# Changing a Minibinder Residue by Residue: A DUF1885 Domain Protein as Target

The target is a DUF1885 domain-containing protein from Bacillales.

Target sequence: MNRSIFVKLVKGSKQSEISLQQVKDLLHKYIEIFNKDGEQFDWDGYHNAVFPYNLEIKKEDDTEYLYLNAKDPLYNYILIGVGTEGDSSFIQIVIPDEDHCTIGDRQKAVEFARYLGKQLKAEVKLFNDRVMYFNPRK

Starting binder sequence: QNFSPPDQRLLAMMEEFPLAQVERIMGKSAKSHRDLLASLTPLKKVALKIELERARRERARREGAQ

Computed backbone of the complex, before any changes:
Amino acid sequence: MNRSIFVKLVKGSKQSEISLQQVKDLLHKYIEIFNKDGEQFDWDGYHNAVFPYNLEIKKEDDTEYLYLNAKDPLYNYILIGVGTEGDSSFIQIVIPDEDHCTIGDRQKAVEFARYLGKQLKAEVKLFNDRVMYFNPRK
Amino acid sequence: QNFSPPDQRLLAMMEEFPLAQVERIMGKSAKSHRDLLASLTPLKKVALKIELERARRERARREGAQ
């Protein structure tokens, strides 16, 4: 099974290109929205479930990426980056290998991908190669 | 085919481990370490470095525990 999800900007998407900073801003909006929705429940447990990572921008050689480092032992890490293939821009979400990926990392990666897909009206290719379509299709 | 200096360093790290182990880490089959590296996106190369550094630490712990 693939360890990457791709959020691909296509014809009909909200924008044709995306920067790493824009992805970071969308994730901060995710955190803000879902924390607000959780005010009615177990606040401490809900906050960890919404975003159980510390987010930082890192650079390895010429590759800049978001490093989502777990602050909860039920999670490990997620990497998020941006790229282009031909004229198409995409977001790539990478989880740890099978020996080190938690069920939580896998679930949150799908949740982040769905959110980003909805926000950008993108196509989301999941770990099992299934595709969610959020773009206008005619 | 020439790899960039960062990729040459990553290839050397990959070759410290059997191909099958690196294939398991990446969830992807290839004919060689070199072919596997050539198939990776930049972000996947970062993920591989993280996991190979972990594998190095695990190997060192096992050898030091003897």
């Amino acid at each position: 099974m693939n360890r990457s999800i791709f959020v691909k900007l296509v014809k009909g998407s909200k924008q044709s290109e995306i920067s790493l900073q824009q992805v970071k801003d969308l994730l901060h909006k995710y955190i803000e929205i879902f924390n607000k929705d959780g005010e009615q429940f177990d606040w401490d447990g809900y906050h960890n479930a919404v975003f159980p990572y510390n987010l930082e921008i890192k650079k390895e050689d010429d590759t800049e990426y978001l490093y989502l480092n777990a602050k909860d032992p039920l999670y490990n890490y997620i990497l998020i980056g941006v790229g282009t293939e031909g004229d198409s821009s995409f977001i790539q979400i990478v989880i740890p290998d099978e020996d080190h990926c938690t069920i939580g990392d896998r679930q949150k990666a799908v949740e982040f991908a769905r959110y980003l897909g909805k926000q950008l009206k993108a196509e989301v290719k999941l770990f099992n190669d299934r595709v969610m379509y959020f773009n206008p299709r005619k | 085919q020439n790899f960039s200096p960062p990729d040459q360093r990553l290839l050397a790290m990959m070759e410290e481990f059997p191909l099958a182990q690196v294939e398991r880490i990446m969830g992807k089959s290839a004919k060689s370490h070199r072919d596997l590296l050539a198939s990776l996106t930049p972000l996947k190369k970062v993920a591989l470095k993280i996991e190979l550094e972990r594998a190095r630490r695990e190997r060192a712990r096992r050898e030091g525990a003897q």

Structures and outcomes alike are computed, not measured: every effect described below was read from an interface score given by a structure prediction model.

## Trial 1: Arg24 to Gly and Ile50 to Val

Both changes fell on binder helices. On helix 2, Arg24 formed a salt bridge with target Asp99; on helix 4, Ile50 lay against target Tyr77 and Leu79. The pair was strongly disfavored by the calculation, so the parent sequence stayed as it was. Gly24 made only slight contact with target Arg3, and Val50 kept Tyr77 but not Leu79. Glycine has no side chain to pair with an acid, and valine is smaller than isoleucine, so either loss may have contributed; the trial cannot separate them.

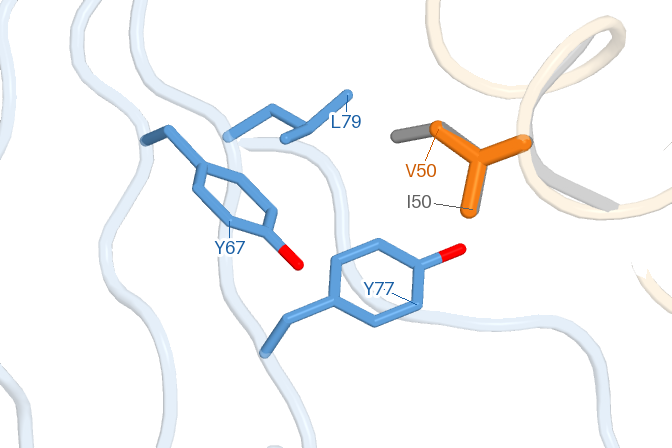
Ile50 to Val on the binder, with the old side chain in gray, the new one in orange, and target Tyr67, Tyr77 and Leu79 in blue. Only one of the repeated predictions is pictured each time, with dashes for its possible hydrogen bonds; the discussion ignores those that don't recur across predictions.

## Trial 2: Gly27 to Leu and Val46 to Thr

Gly27, in a binder loop, lightly touched target Met1 and Arg3. Val46, on helix 4, nestled among target Glu60, Thr63, Tyr65 and Leu79. Together the changes were predicted to be strongly deleterious, and the parent sequence was kept. The model no longer placed the binder with confidence, so there were no new contacts to read. One plausible factor is that threonine brought a polar hydroxyl into a partly greasy site, but the leucine in the loop could matter as much.

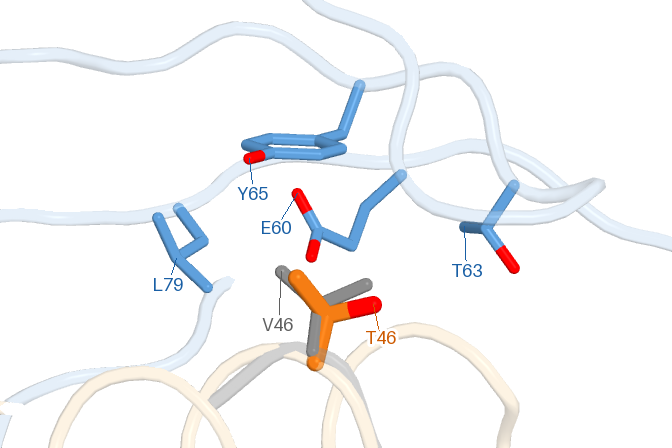
Val46 to Thr on the binder, beside target Glu60, Thr63, Tyr65 and Leu79.

## Trial 3: Ala47 to Tyr

Ala47, on helix 4, made only light contact with target Tyr77, Leu79 and Val94. Its change to tyrosine was predicted to be neutral, and the parent sequence was not replaced. Tyr47 reached target Val94, Pro96 and Asp97, with a hydrogen bond to the backbone of Asp97. Meanwhile, binder Val46 lost its contact with Leu79, and binder Glu51 no longer lay against Tyr77. The larger ring probably gained about as much as its neighbors gave up.

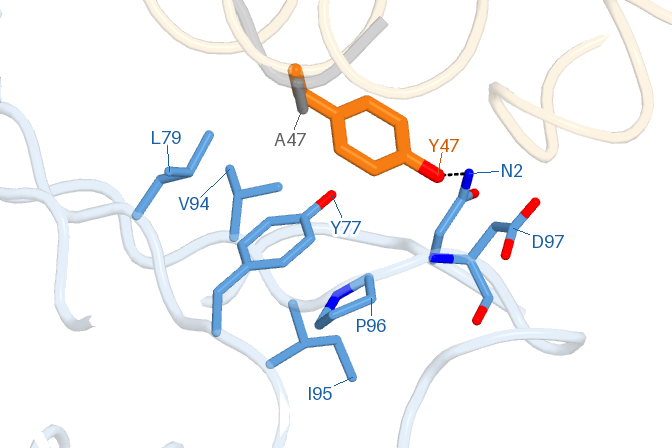
Ala47 to Tyr on the binder, with target Asn2, Tyr77, Leu79, Val94, Ile95, Pro96 and Asp97.

## Trial 4: Ile25 to Arg and Pro42 to Tyr

Ile25, on helix 2, brushed target Arg3 and Asp97, while Pro42, in helix 4, rested against target Thr63. This combination ranked far lower than the parent sequence, which remained in place. No reliable pose came back. Arginine put a positive charge near target Arg3, and tyrosine is much bulkier than proline; either might have hurt, and nothing here tells them apart.

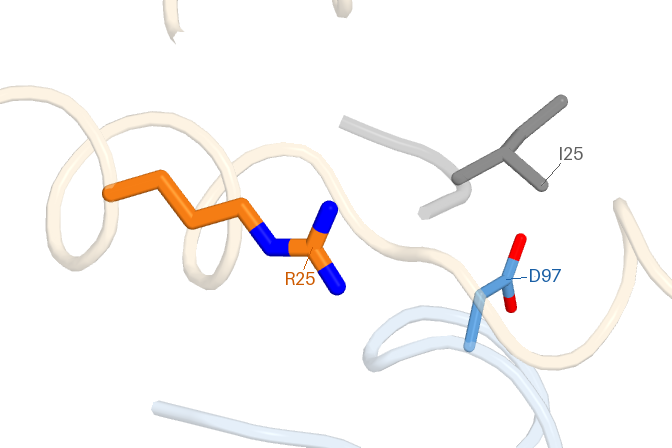
Ile25 to Arg on the binder, laid onto the earlier design's pose, near target Asp97.

## Trial 5: Glu51 to Leu

Glu51, on helix 4, hydrogen-bonded to target Tyr77 and His100 and lay against Tyr77 and Asp97, although its negative charge sat close to that of Asp97. Leucine at this position was disfavored by the calculation, and the parent sequence carried on. Leu51 touched only Asp97, and binder Val46 lost Leu79. Removing the like charge evidently did not make up for the rest, probably because leucine cannot form the two side-chain hydrogen bonds.

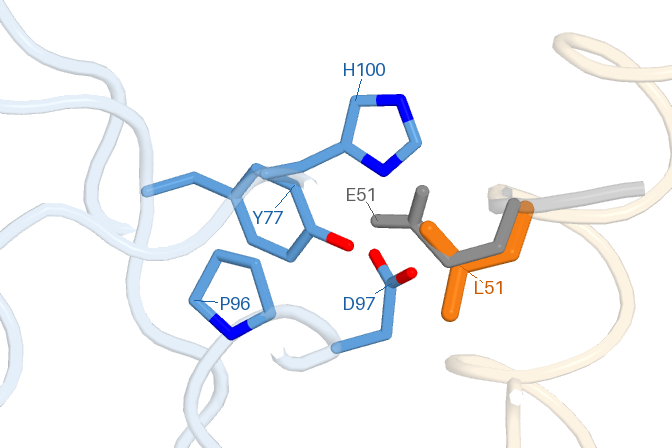
Glu51 to Leu on the binder, with target Tyr77, Pro96, Asp97 and His100.

## Trial 6: Pro42 to Lys

Here Pro42, the neighbor of target Thr63, was changed alone. The calculation strongly disfavored lysine, and the parent sequence stood. As in trial 4, the binder could not be placed with confidence. Lysine replaces a compact, nonpolar ring with a long, charged chain, which is a likely reason for the drop.

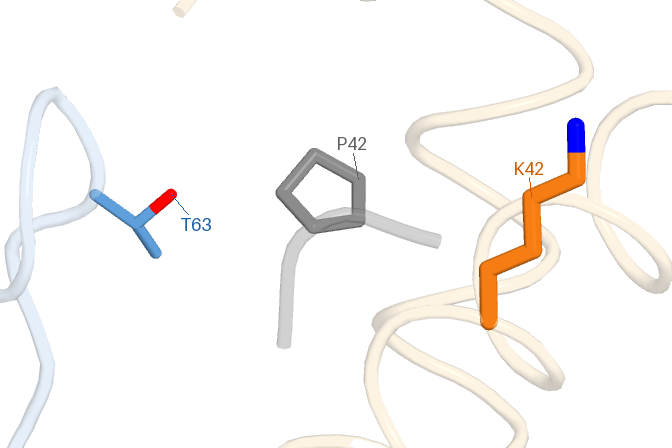
Pro42 to Lys on the binder, laid onto the earlier design's pose, near target Thr63.

## Trial 7: Thr41 to Leu

Thr41, in the loop just before helix 4, both hydrogen-bonded to target Gln92 and lay against it. The leucine variant ranked far lower, leaving the parent sequence unchanged. The modelled interface lost its definition. Leucine has no polar group in its side chain, so it could not have kept the hydrogen bond to Gln92, and that is the simplest explanation.

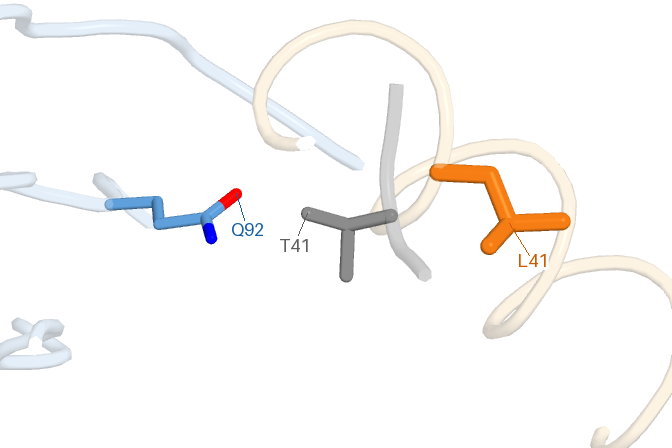
Thr41 to Leu on the binder, beside target Gln92.

## Trial 8: Glu58 to Asp

Glu58, far along helix 4, made slight contact with target His100. Shortening it to aspartate was predicted to be neutral, and the parent sequence was retained. Asp58 had no lasting contact with the target. The charge was the same and there was little contact to lose, which probably explains the flat result.

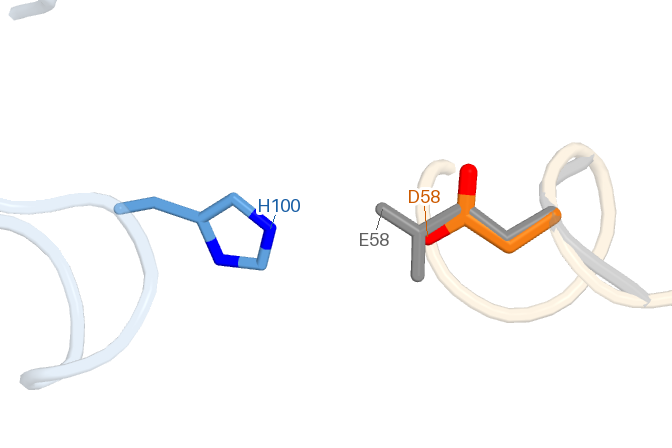
Glu58 to Asp on the binder, near target His100.

## Trial 9: Met26 to Thr and Glu53 to Arg

Met26, on helix 2, lightly touched target Arg3. Glu53, on helix 4, had no steady partner on the target. The double change was favored by the calculation and became the new parent sequence, so Thr26 and Arg53 were carried forward. Thr26 touched Arg3 as lightly as methionine had, while Arg53 formed a salt bridge with target Glu60. That pairing of opposite charges is the likelier source of the gain, though the two changes were never tried separately.

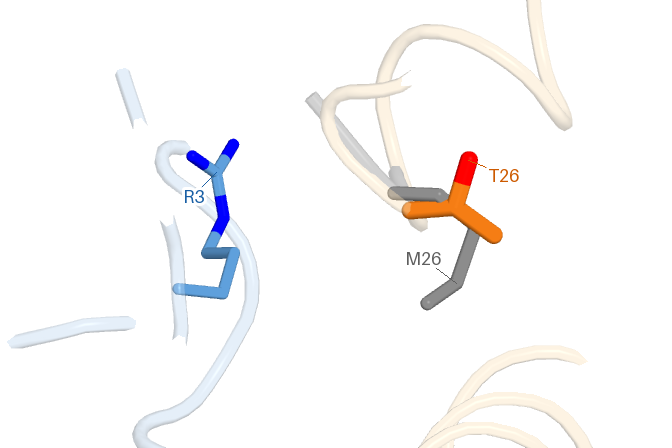
Met26 to Thr on the binder, near target Arg3.

## Trial 10: Lys44 to Trp

Lys44, on helix 4, lay along target Val94. Tryptophan in its place was strongly disfavored, and the parent sequence held. On paper the contacts looked richer: Trp44 lay against target Arg3 and Val94 and hydrogen-bonded to Ser4. They do not explain the result; the sheer size of the side chain may have been the problem.

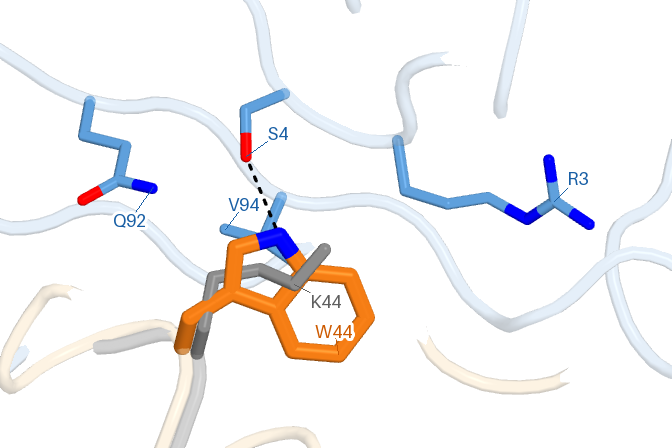
Lys44 to Trp on the binder, with target Arg3, Ser4, Gln92 and Val94.

## Trial 11: Thr41 to His

Thr41 came up again, with its hydrogen bond and close contact to target Gln92. Histidine was predicted to be deleterious, and the parent sequence was kept. His41 touched target Phe6, Phe90 and Gln92 only lightly, and binder Leu43 lost its contact with Gly81. Histidine is polar, so polarity alone seems not to be enough; its larger ring may suit this spot less well than compact threonine.

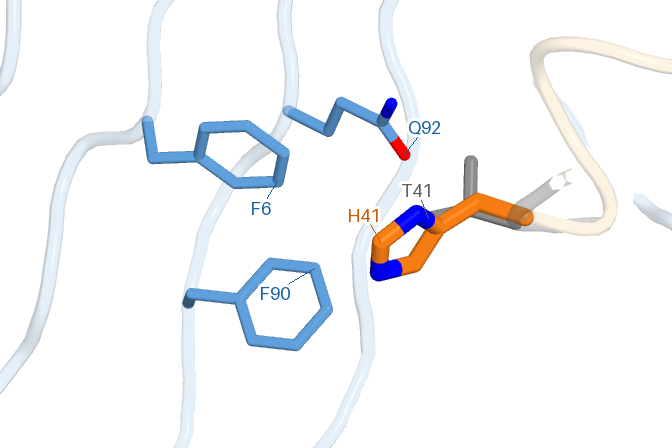
Thr41 to His on the binder, with target Phe6, Phe90 and Gln92.

## Trial 12: Ile25 to Asp and Pro42 to Ser

Ile25 lightly touched target Arg3 and Asp97, and Pro42 lay against target Thr63. Their joint replacement ranked far lower, and the parent sequence did not change. Again the model offered no trustworthy placement. Aspartate brought a negative charge close to target Asp97, which may have been unfavorable, but the loss of proline is an equally open explanation.

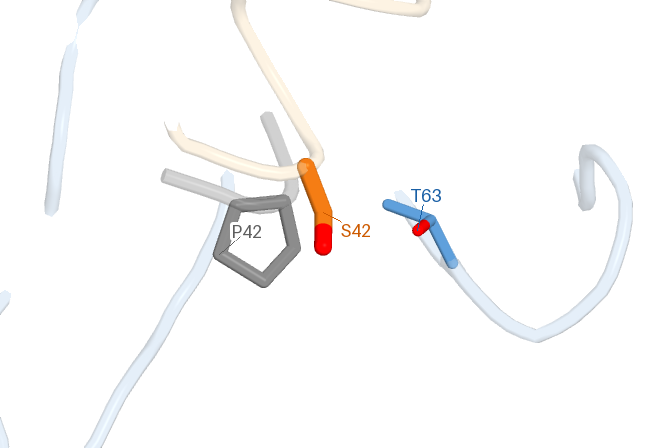
Pro42 to Ser on the binder, near target Thr63.

## Trial 13: Pro42 to Asn and Lys44 to His

Both residues sit early in helix 4, Pro42 against target Thr63 and Lys44 against target Val94. The pair was disfavored by the calculation, so the parent sequence went forward unaltered. Asn42 kept the contact with Thr63, but His44 only grazed Gln92. Binder Ile25 gained a hydrogen bond from its backbone to target Arg3. The lost contact with Val94 may have counted, though the two changes cannot be untangled.

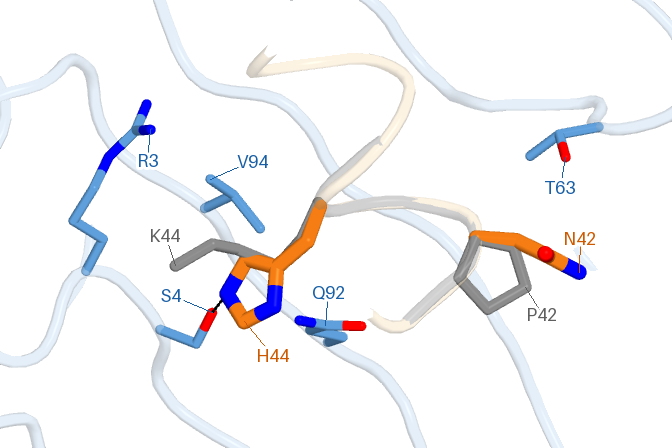
Pro42 to Asn and Lys44 to His on the binder, with target Arg3, Ser4, Thr63, Gln92 and Val94.

## Trial 14: Pro6 to Ile and Ala47 to Val

Pro6, on helix 1, rested against target Asp61, and Ala47 lightly touched Tyr77, Leu79 and Val94. This pair ranked lower than the parent sequence, which stayed. Ile6 reached both Asp61 and Asp62, and Val47 made light contact with Arg3, Leu79 and Val94. Elsewhere, binder Lys44 lost Val94, Val46 lost Leu79, and Lys49 lost its salt bridge with Glu60. Losing that charge pair is a reasonable suspect, with the responsible change unknown.

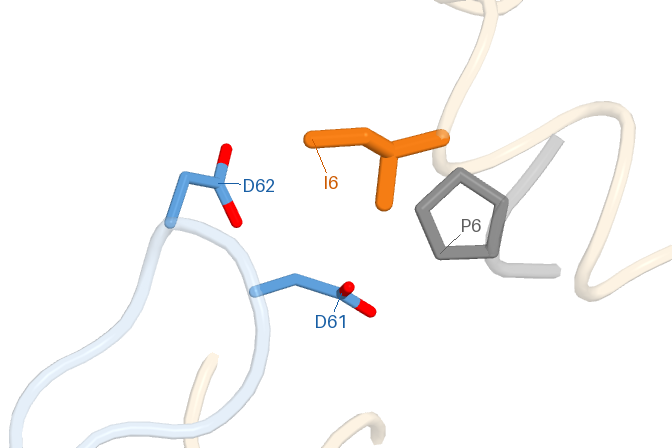
Pro6 to Ile on the binder, with target Asp61 and Asp62.

## Trial 15: Leu43 to Met and Arg54 to Tyr

Leu43, on helix 4, lay among target Tyr65, Leu79, Ile80, Gly81, Gln92 and Val94. Arg54, farther along, hydrogen-bonded to target His100 and lay against it. The combination was predicted to be strongly deleterious, and the parent sequence remained. Met43 touched all the same residues, and Tyr54 kept His100 while hydrogen-bonding to Asn76 instead. Some contacts of binder Thr41, Lys44 and Val46 disappeared, but the contacts do not clearly account for so large a drop.

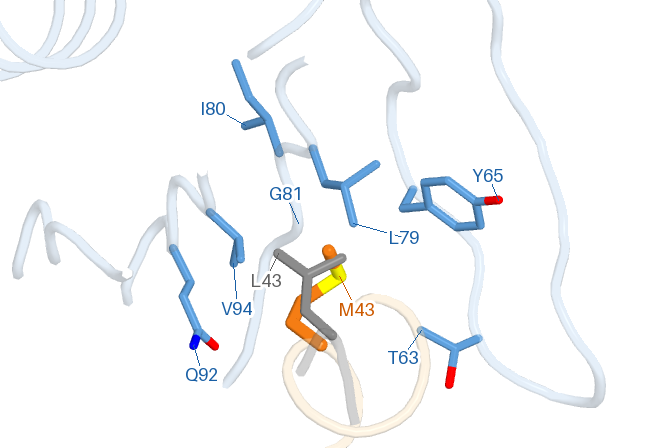
Leu43 to Met on the binder, with target Thr63, Tyr65, Leu79, Ile80, Gly81, Gln92 and Val94.

## Trial 16: Lys44 to Glu

Lys44 was changed once more, from its place beside target Val94. Glutamate was favored by the calculation, and Glu44 joined the parent sequence. It hydrogen-bonded to target Ser4 and Gln92, while binder Leu43 lost its contact with Gly81. Because this change was made alone, the predicted gain belongs to it, probably through the two new polar contacts.

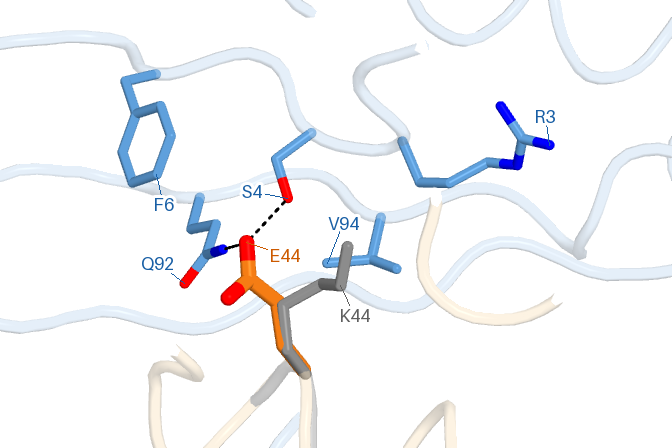
Lys44 to Glu on the binder, with target Arg3, Ser4, Phe6, Gln92 and Val94.

## The final design

The last parent sequence is the overall best. It combines Thr26, Arg53 and Glu44, and ranks higher than the starting design.

Final binder sequence: QNFSPPDQRLLAMMEEFPLAQVERITGKSAKSHRDLLASLTPLEKVALKIELRRARRERARREGAQ

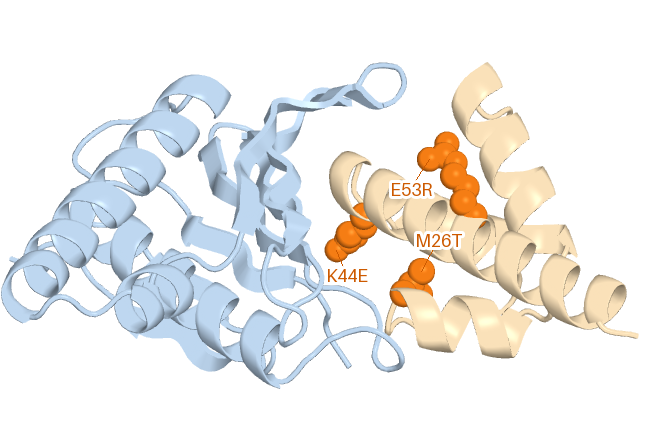
The whole final complex, with the target in pale blue, the binder in pale orange, and the side chains that differ from the start as orange spheres.

## What this target wants from a binder

The predictions favor a helix 4 that offers the target both greasy and polar side chains. Leu43, Val46 and Ile50 cover the nonpolar parts of Tyr65, Tyr77, Leu79 and Val94. Changes at all three ranked far lower, but always alongside another change, so keeping them is prudent rather than proven.

At the start of that helix, the calculations favor compact residues. Thr41 suits Gln92 better than leucine or histidine did, and Pro42 suits Thr63: lysine alone was strongly disfavored, and every other replacement failed in company. Position 44 favors glutamate, which can hydrogen-bond to Ser4 and Gln92, and disfavors bulky tryptophan. Glu51 is worth keeping for Tyr77 and His100, despite nearby Asp97.

The target's acidic residues call for positive charge. In the final model, Arg9 and Lys49 pair with Asp61, Lys49 and Arg53 with Glu60, and Arg24 with Asp99. Arg9 and Lys49 were never changed, and the evidence for Arg24 and Arg53 comes from paired changes.

What to avoid, then, is trading a polar partner for a greasy side chain at positions 41 or 51, or judging a change by its new contacts alone. Positions 47 and 58 look more tolerant, since Tyr47 and Asp58 were each predicted to be neutral.